Stepwise substitutions in a nanobody modelled against a pyridoxamine 5'-phosphate oxidase N-terminal domain-containing protein

The starting design was a 114-residue nanobody (VHH), modelled with all three CDR loops against a pyridoxamine 5'-phosphate oxidase N-terminal domain-containing protein from the Patescibacteria group. All structures and changes in binding were computational predictions, and none was checked by measurement.

Target sequence: MSQDFLDFLKKREPKLCVLATSSLDNQPASAVMGYAVLDDLTVICSTDKSSRKWSNLMQNPKVALVFGWGFDELNIQYHGMATLVESGDEFKKCEETYFNFHPESLEFKGIPETGYIKIKPIWTRMSDYSSDPPLIQEESFN

Starting nanobody sequence: DVQLQESGGGLVQAGGSLRLSCAASGSLFHFFEVGWWRQAPGKEREFVARIMIRVGTELADSVKGRFTISIDSAENTLALQMNRLKPEDTAVYYCFADDEDAYWGQGTQVTVSS

Co-folded model of the target and the binder:
Amino acid sequence: MSQDFLDFLKKREPKLCVLATSSLDNQPASAVMGYAVLDDLTVICSTDKSSRKWSNLMQNPKVALVFGWGFDELNIQYHGMATLVESGDEFKKCEETYFNFHPESLEFKGIPETGYIKIKPIWTRMSDYSSDPPLIQEESFN
Amino acid sequence: DVQLQESGGGLVQAGGSLRLSCAASGSLFHFFEVGWWRQAPGKEREFVARIMIRVGTELADSVKGRFTISIDSAENTLALQMNRLKPEDTAVYYCFADDEDAYWGQGTQVTVSS
Repeated sequence: MSQDFLDFLKKREPKLCVLATSSLDNQPASAVMGYAVLDDLTVICSTDKSSRKWSNLMQNPKVALVFGWGFDELNIQYHGMATLVESGDEFKKCEETYFNFHPESLEFKGIPETGYIKIKPIWTRMSDYSSDPPLIQEESFN
Repeated sequence: DVQLQESGGGLVQAGGSLRLSCAASGSLFHFFEVGWWRQAPGKEREFVARIMIRVGTELADSVKGRFTISIDSAENTLALQMNRLKPEDTAVYYCFADDEDAYWGQGTQVTVSS
């Protein structure tokens, strides 16, 4: 499951996901995000630190992600916990990882007020509806 | 609130070129998406081109190879370079920016004479 998950995320184009966040008042918000993924299924998104999603995550690190929504690709649900990265060595690692996944976007490297959202998985589900019966695989982390 | 102001529209002969600009009152890099849409008389507004910040660029099939979209970061303006214009490109062109909230410009008229 994890290798198929990883291969799908690394190959799909465009490298976009839907990120869901929530305020402490349970006001949900969602947005389309560019992403990068590490071998341990850590997901990295880049955003502006003045955004509502950044403010939500400062107060509530719980996230949900969706990857793939067409019939001709896997459909992935991902629940995770976010860590916000603003500076230092960890910022530089996130930046390098992100632009390795988005090499055509290097002109946007170094934009002021950029932050990275580093997401670790809690639970994932991979659904492949091209199979008969459909292949559904789940994994919990910790 | 962000204000978007288009400029550069006008009358041009078929085969000619125009360059549209969109000035923004706040940084264009705060958005997920910035782009251009257009609306011809009696038709619905249609997608022309977009830049998804930190992700990539997309153009409508009808304008690929003729139009180019770019951001001038020093001037904080979004540009649409339109080459080999055709009469069917005649429309009001709208600057658009979106992430958590969406903003539209007032539009600029492009008229392509045959």

Residues were numbered sequentially along each chain, without an antibody numbering scheme. In CDR1, Phe29 packed against target Phe108 and Ile111, His30 hydrogen-bonded to target Asp48, and Phe32 rested on target Val32. In CDR2, Ile51 and Ile53 also met target Phe108, Arg54 hydrogen-bonded to target Tyr98 and Thr114, and Val55 lay against target Leu16, with a backbone hydrogen bond to Ser105. In CDR3, Asp99 and Glu100 formed salt bridges with target Lys53. Glu100 also packed against target Ser51 and Arg52 and hydrogen-bonded to the backbone of Arg52 and Lys53. Each step substituted nanobody residues in the working design, the best found up to then, and was compared with it.

In step 1, Asp99Leu was expected to reduce affinity. Leucine could not keep the aspartate's salt bridge to target Lys53, and the variant had no reliable modelled pose. The lost charge pairing may have mattered in this setting. The starting design was retained.

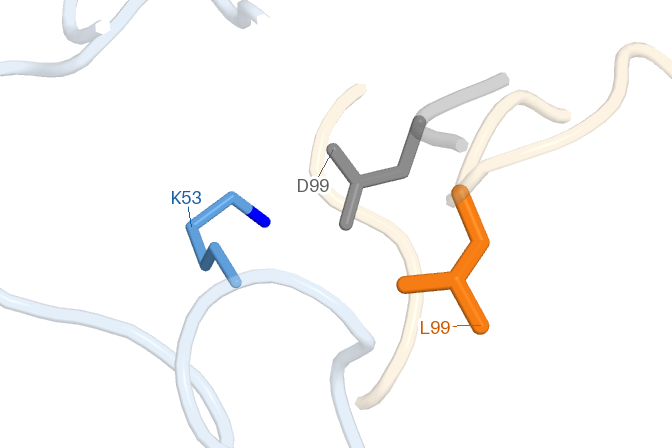
Asp99Leu, laid onto the earlier design's pose near target Lys53, with the old side chain in gray, the new one in orange and target residues in blue. Each close-up shows one of several predicted models, with close polar atoms joined by dashes; only those that persist from model to model count as bonds in the text.

Step 2 combined Phe32Tyr + Glu100Tyr, which was also expected to reduce affinity. The pair added a hydroxyl to the ring lying on target Val32 and removed the carboxylate that engaged target Arg52 and Lys53. No dependable pose emerged, and the two effects could not be separated. Neither substitution was kept.

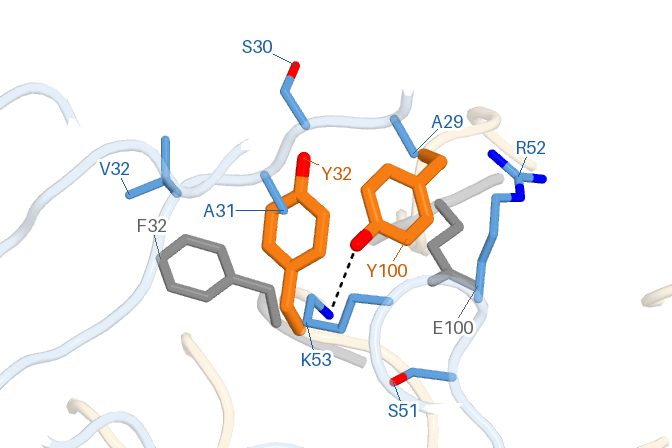
Phe32Tyr + Glu100Tyr, with target residues including Val32, Ser51, Arg52 and Lys53.

Phe29Leu, in step 3, was expected to enhance affinity and entered the working design. Leucine packed against target Phe108 and Ile111, as phenylalanine had. A smaller hydrophobic side chain may have fitted this nonpolar patch more comfortably, although the contacts showed no difference.

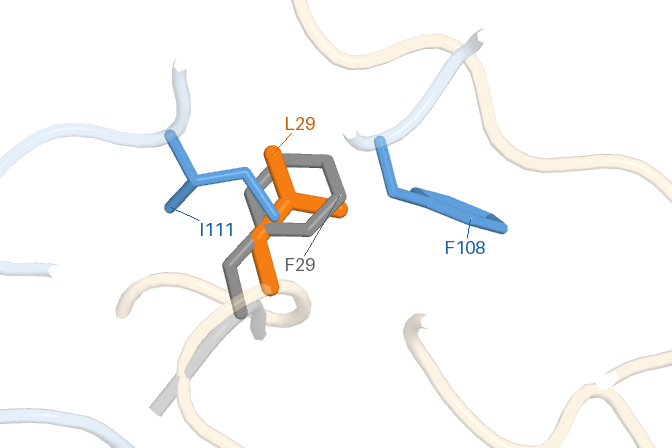
Phe29Leu beside target Phe108 and Ile111.

Step 4 tested Asp99Leu on the design carrying Leu29, and a large reduction in affinity was expected. The salt bridge to target Lys53 was again removed, and the complex could not be modelled with confidence. Asp99 stayed.

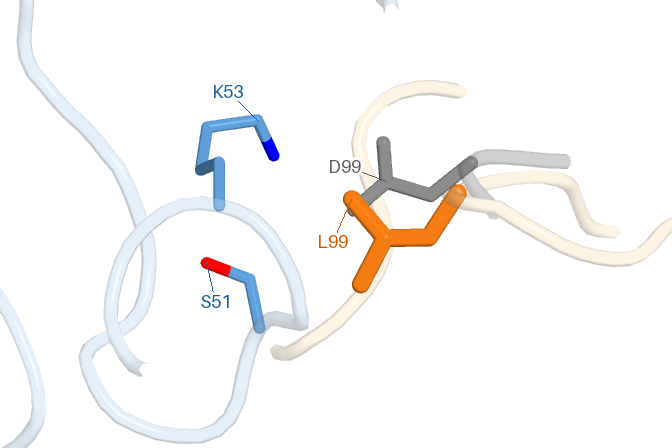
Asp99Leu near target Ser51 and Lys53.

For Leu29His, in step 5, the expectation was reduced affinity. Histidine still reached target Phe108 and Ile111, but its polar ring probably suited these hydrophobic partners less well. Leu29 was retained.

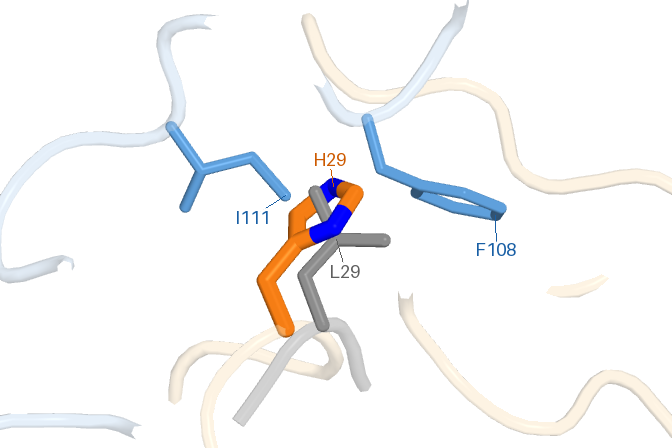
Leu29His beside target Phe108 and Ile111.

In step 6, Glu100Leu was expected to reduce affinity sharply and was discarded. Glutamate had paired with target Lys53 and hydrogen-bonded to the backbone of Arg52 and Lys53. A hydrocarbon side chain could do neither, which plausibly explained the lack of a reliable pose.

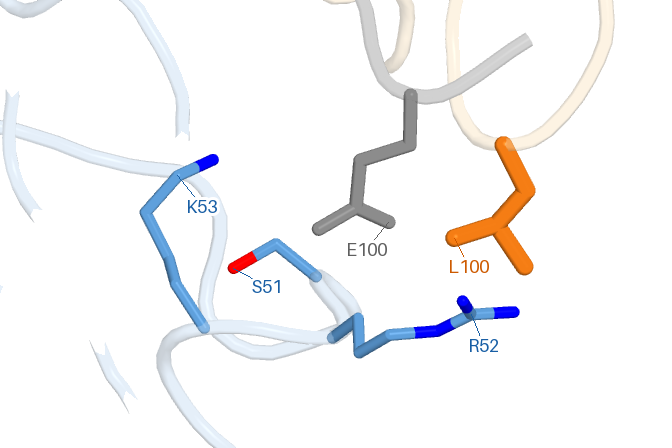
Glu100Leu near target Ser51, Arg52 and Lys53.

Asp99Gln, in step 7, was expected to reduce affinity. The neutral amide gave up the salt bridge and only grazed target Thr47, Asp48, Ser51 and Lys53. Nanobody Gly56 gained a backbone hydrogen bond to target Ser105, apparently without making up the difference. The working design was unchanged.

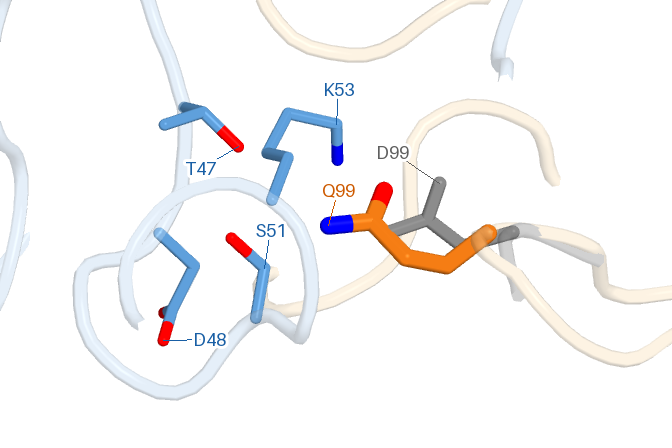
Asp99Gln with target Thr47, Asp48, Ser51 and Lys53.

Step 8 introduced His30Lys, which was expected to enhance affinity and was carried forward. Lysine kept the packing against target Asp48 but lost histidine's hydrogen bond. A positive charge near that carboxylate may have been favorable, although no salt bridge was seen.

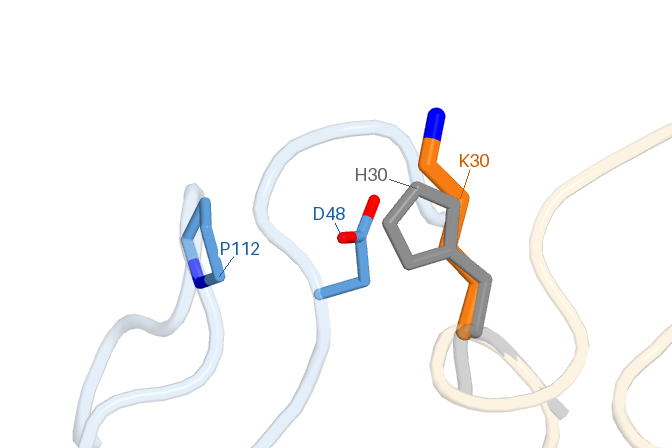
His30Lys with target Asp48 and Pro112.

Reduced affinity was expected from Ile53Pro + Val55Leu in step 9. Proline preserved the contact with target Phe108. Leucine kept valine's packing on target Leu16 and His102, which this working design showed, and its backbone bond to Ser105, while also reaching Gly34. Nanobody Arg54 gained packing on target Ser46 and Thr47. These additions did not explain the result; proline's backbone constraint or leucine's bulk could have been responsible. The pair was dropped.

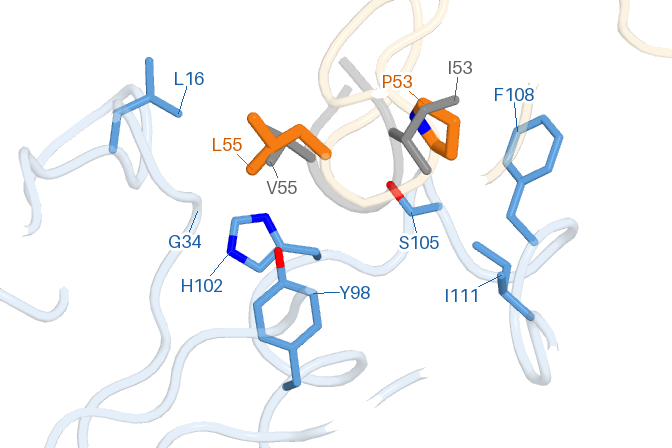
Ile53Pro + Val55Leu, with target residues including Leu16, Gly34, His102, Ser105 and Phe108.

In step 10, Asp99Leu on the design carrying Leu29 and Lys30 was expected to reduce affinity. This time a pose was obtained, in which leucine only brushed target Ser51 and Lys53, offering little in place of the salt bridge. It was not adopted.

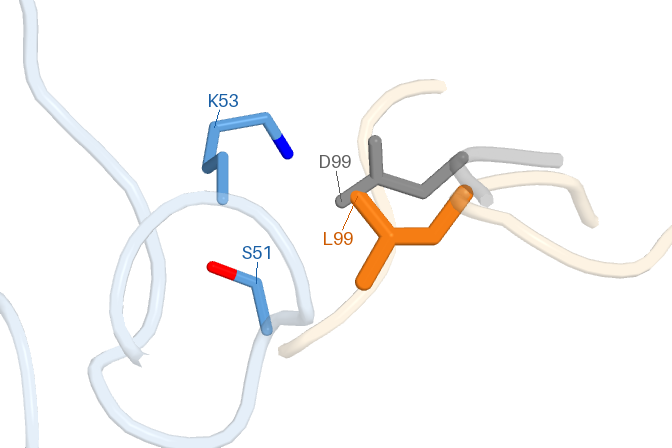
Asp99Leu beside target Ser51 and Lys53.

Step 11, Phe32Gln, was expected to reduce affinity and was set aside. In the working design, the ring covered target Leu16, Val32 and Met33. Glutamine exchanged this packing for a hydrogen bond to the Val32 backbone. Nanobody Arg54 gained contact with target Thr47, but Glu100 lost its salt bridge to target Lys53. A polar bond seemed a poor replacement for hydrophobic coverage.

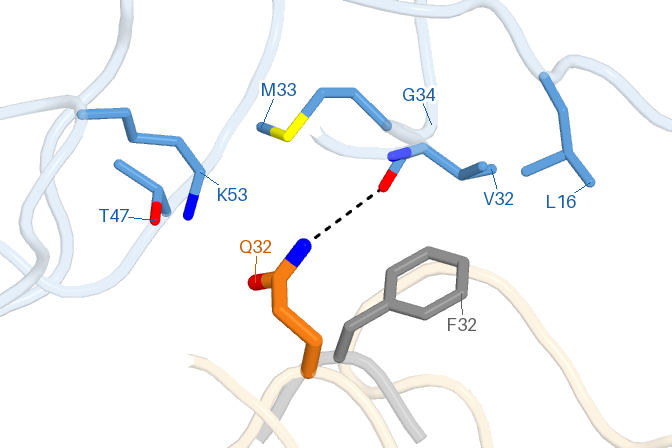
Phe32Gln, with target residues including Leu16, Val32, Met33 and Lys53.

With Phe32Gly in step 12, affinity was likewise expected to fall. Glycine made no stable target contact. Nanobody Met52 now packed on target Leu16, and Arg54 on target Ser46 and Thr47, but this apparently did not compensate for the missing ring. Phe32 remained.

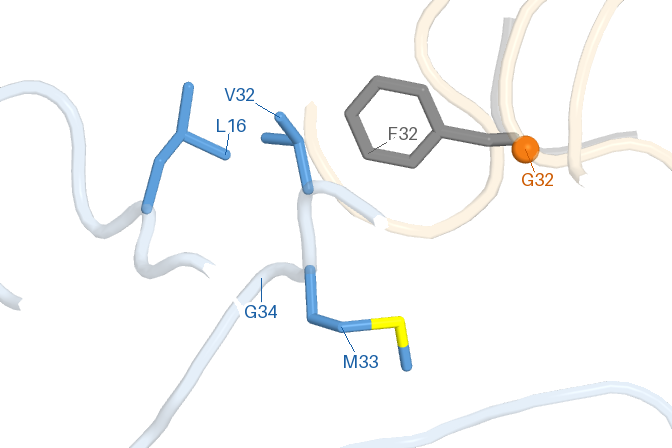
Phe32Gly with target Leu16, Val32, Met33 and Gly34.

Val55Phe, in step 13, was expected to reduce affinity greatly. The ring kept valine's contacts and added target Pro14, Lys15 and Gly34. Elsewhere, nanobody Leu29 lost its packing on target Phe108, and Arg54 traded packing on target Tyr98 for Ser46, Thr47 and Asp48. The larger side chain probably pushed its neighbors out of place. Val55 was kept.

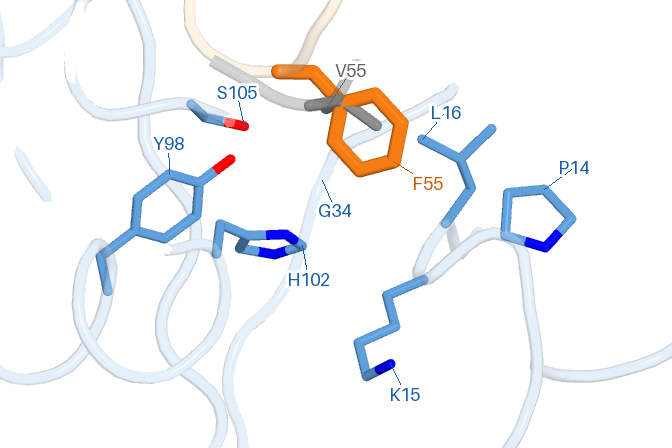
Val55Phe, with target residues including Pro14, Lys15, Leu16, Gly34 and His102.

In step 14, Asp99Leu + Glu100Asp was expected to enhance affinity, and both substitutions joined the working design. Leu99 packed against target Ser51. Asp100 kept the packing on target Ser51 and Arg52 and the hydrogen bond to the Arg52 backbone, but formed its salt bridge with Arg52, and the bonds to Lys53 disappeared. Nanobody Arg54 gained packing on target Ser46, while Phe32 lost contact with target Leu16. Because Asp99Leu alone had been unfavorable, the shorter acid may have repositioned CDR3 so that leucine was accommodated. Glu100Asp was not tested alone, so the gain belonged to the pair.

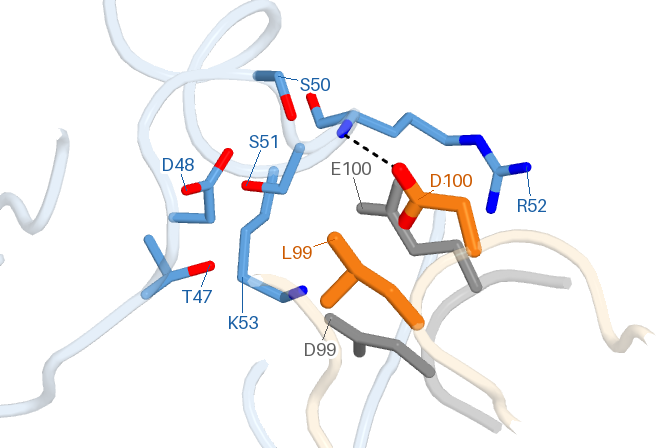
Asp99Leu + Glu100Asp, with target residues including Ser51, Arg52 and Lys53.

Step 15, Val55Thr, was expected to leave affinity about unchanged. Threonine, close to valine in size, gave up packing on target Leu16, kept the backbone bond to Ser105, and added a hydrogen bond to Tyr98 and a backbone bond to His102. Nanobody Arg54 exchanged packing on target Tyr98 for Thr47, Phe108 and Thr114. Gains and losses seemed to balance, and valine stayed.

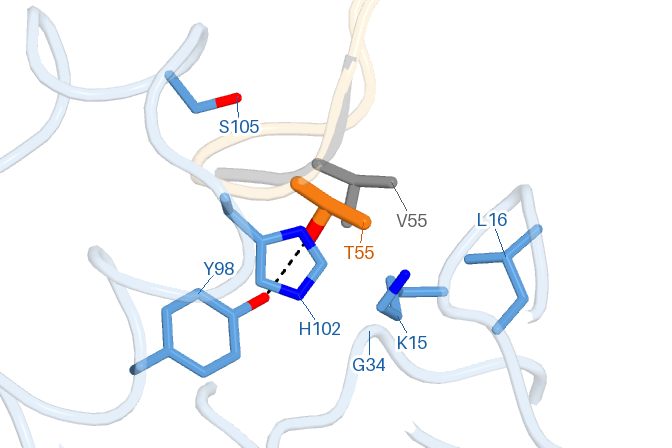
Val55Thr, with target residues including Leu16, Tyr98, His102 and Ser105.

A large reduction in affinity was expected for Asp100Thr in step 16. Threonine was small and polar but could not form aspartate's salt bridge with target Arg52, and no trustworthy pose was found. This suggested that polarity without charge was insufficient. Asp100 was retained.

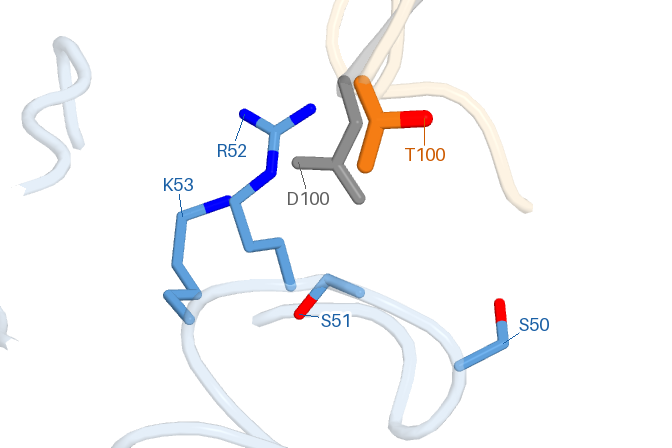
Asp100Thr, laid onto the earlier design's pose near target Ser50, Ser51, Arg52 and Lys53.

In step 17, Met52Glu was expected to reduce affinity and was not kept. Both side chains made only marginal contact with target Leu16, so the contacts gave no explanation. A charge near that hydrophobic residue may have been costly.

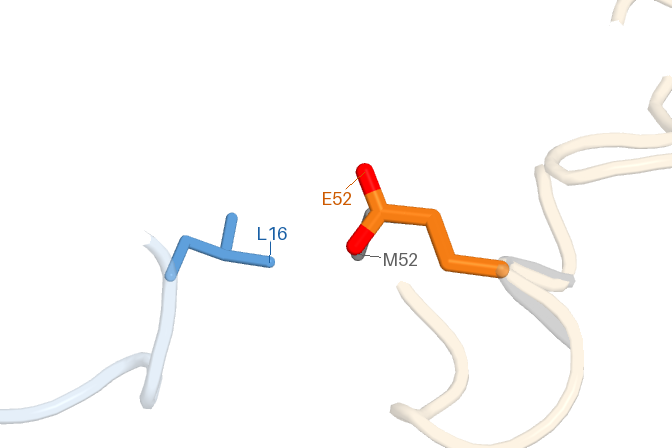
Met52Glu near target Leu16.

Asp100Tyr, in step 18, was expected to reduce affinity markedly and was discarded. A bulky, neutral ring replaced the carboxylate bonded to target Arg52, and, as with the other uncharged residues tried here, the pose was unreliable.

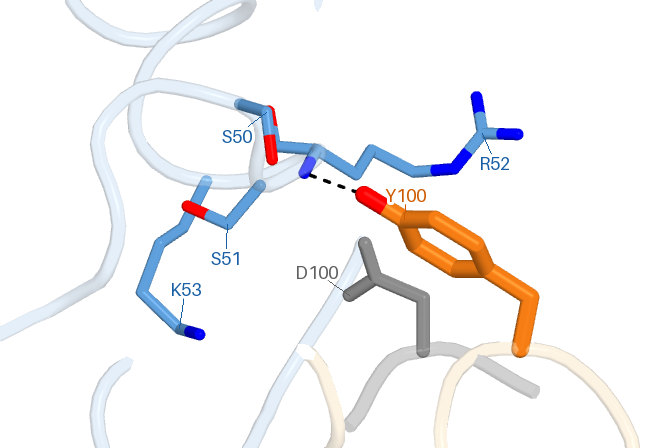
Asp100Tyr near target Ser50, Ser51, Arg52 and Lys53.

The best design overall came from step 14 and carried Phe29Leu + His30Lys + Asp99Leu + Glu100Asp. It was expected to enhance affinity greatly relative to the start, and its interface was modelled with confidence.

Final nanobody sequence: DVQLQESGGGLVQAGGSLRLSCAASGSLLKFFEVGWWRQAPGKEREFVARIMIRVGTELADSVKGRFTISIDSAENTLALQMNRLKPEDTAVYYCFADLDDAYWGQGTQVTVSS

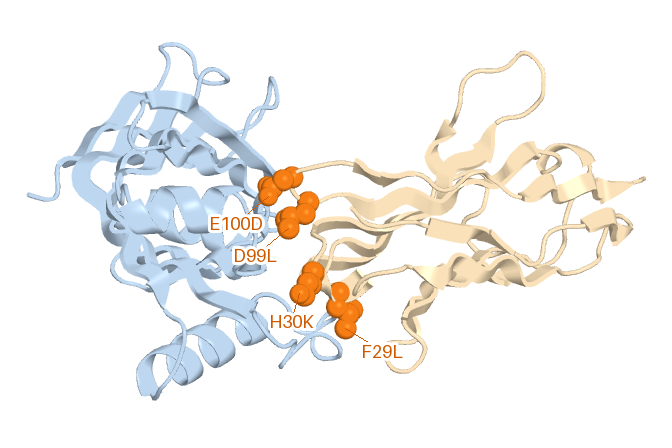
The whole final complex, with the target in pale blue, the nanobody in pale orange and side chains differing from the start as orange spheres.

Taken together, the predictions favored an acidic side chain at nanobody position 100, facing target Arg52 and Lys53; every neutral replacement lost a reliable pose. Position 99 favored aspartate beside Glu100, and leucine succeeded only together with Asp100. Lysine was preferred to histidine at position 30, next to target Asp48. Hydrophobic packing carried much of the remaining interface, with Phe32 on target Val32 and Leu29 on target Phe108 and Ile111. Nanobody Ile51, Ile53 and framework Ile71 also met Phe108, and Arg54 lay against target Ser46, Tyr98 and Phe99, though none was varied alone. Position 55 suited a small branched residue, valine or threonine, with the backbone bond to target Ser105 intact. The predictions argued against histidine at position 29, glutamine or glycine at 32, glutamate at 52 and bulk at 55, even where a larger side chain touched more of the target.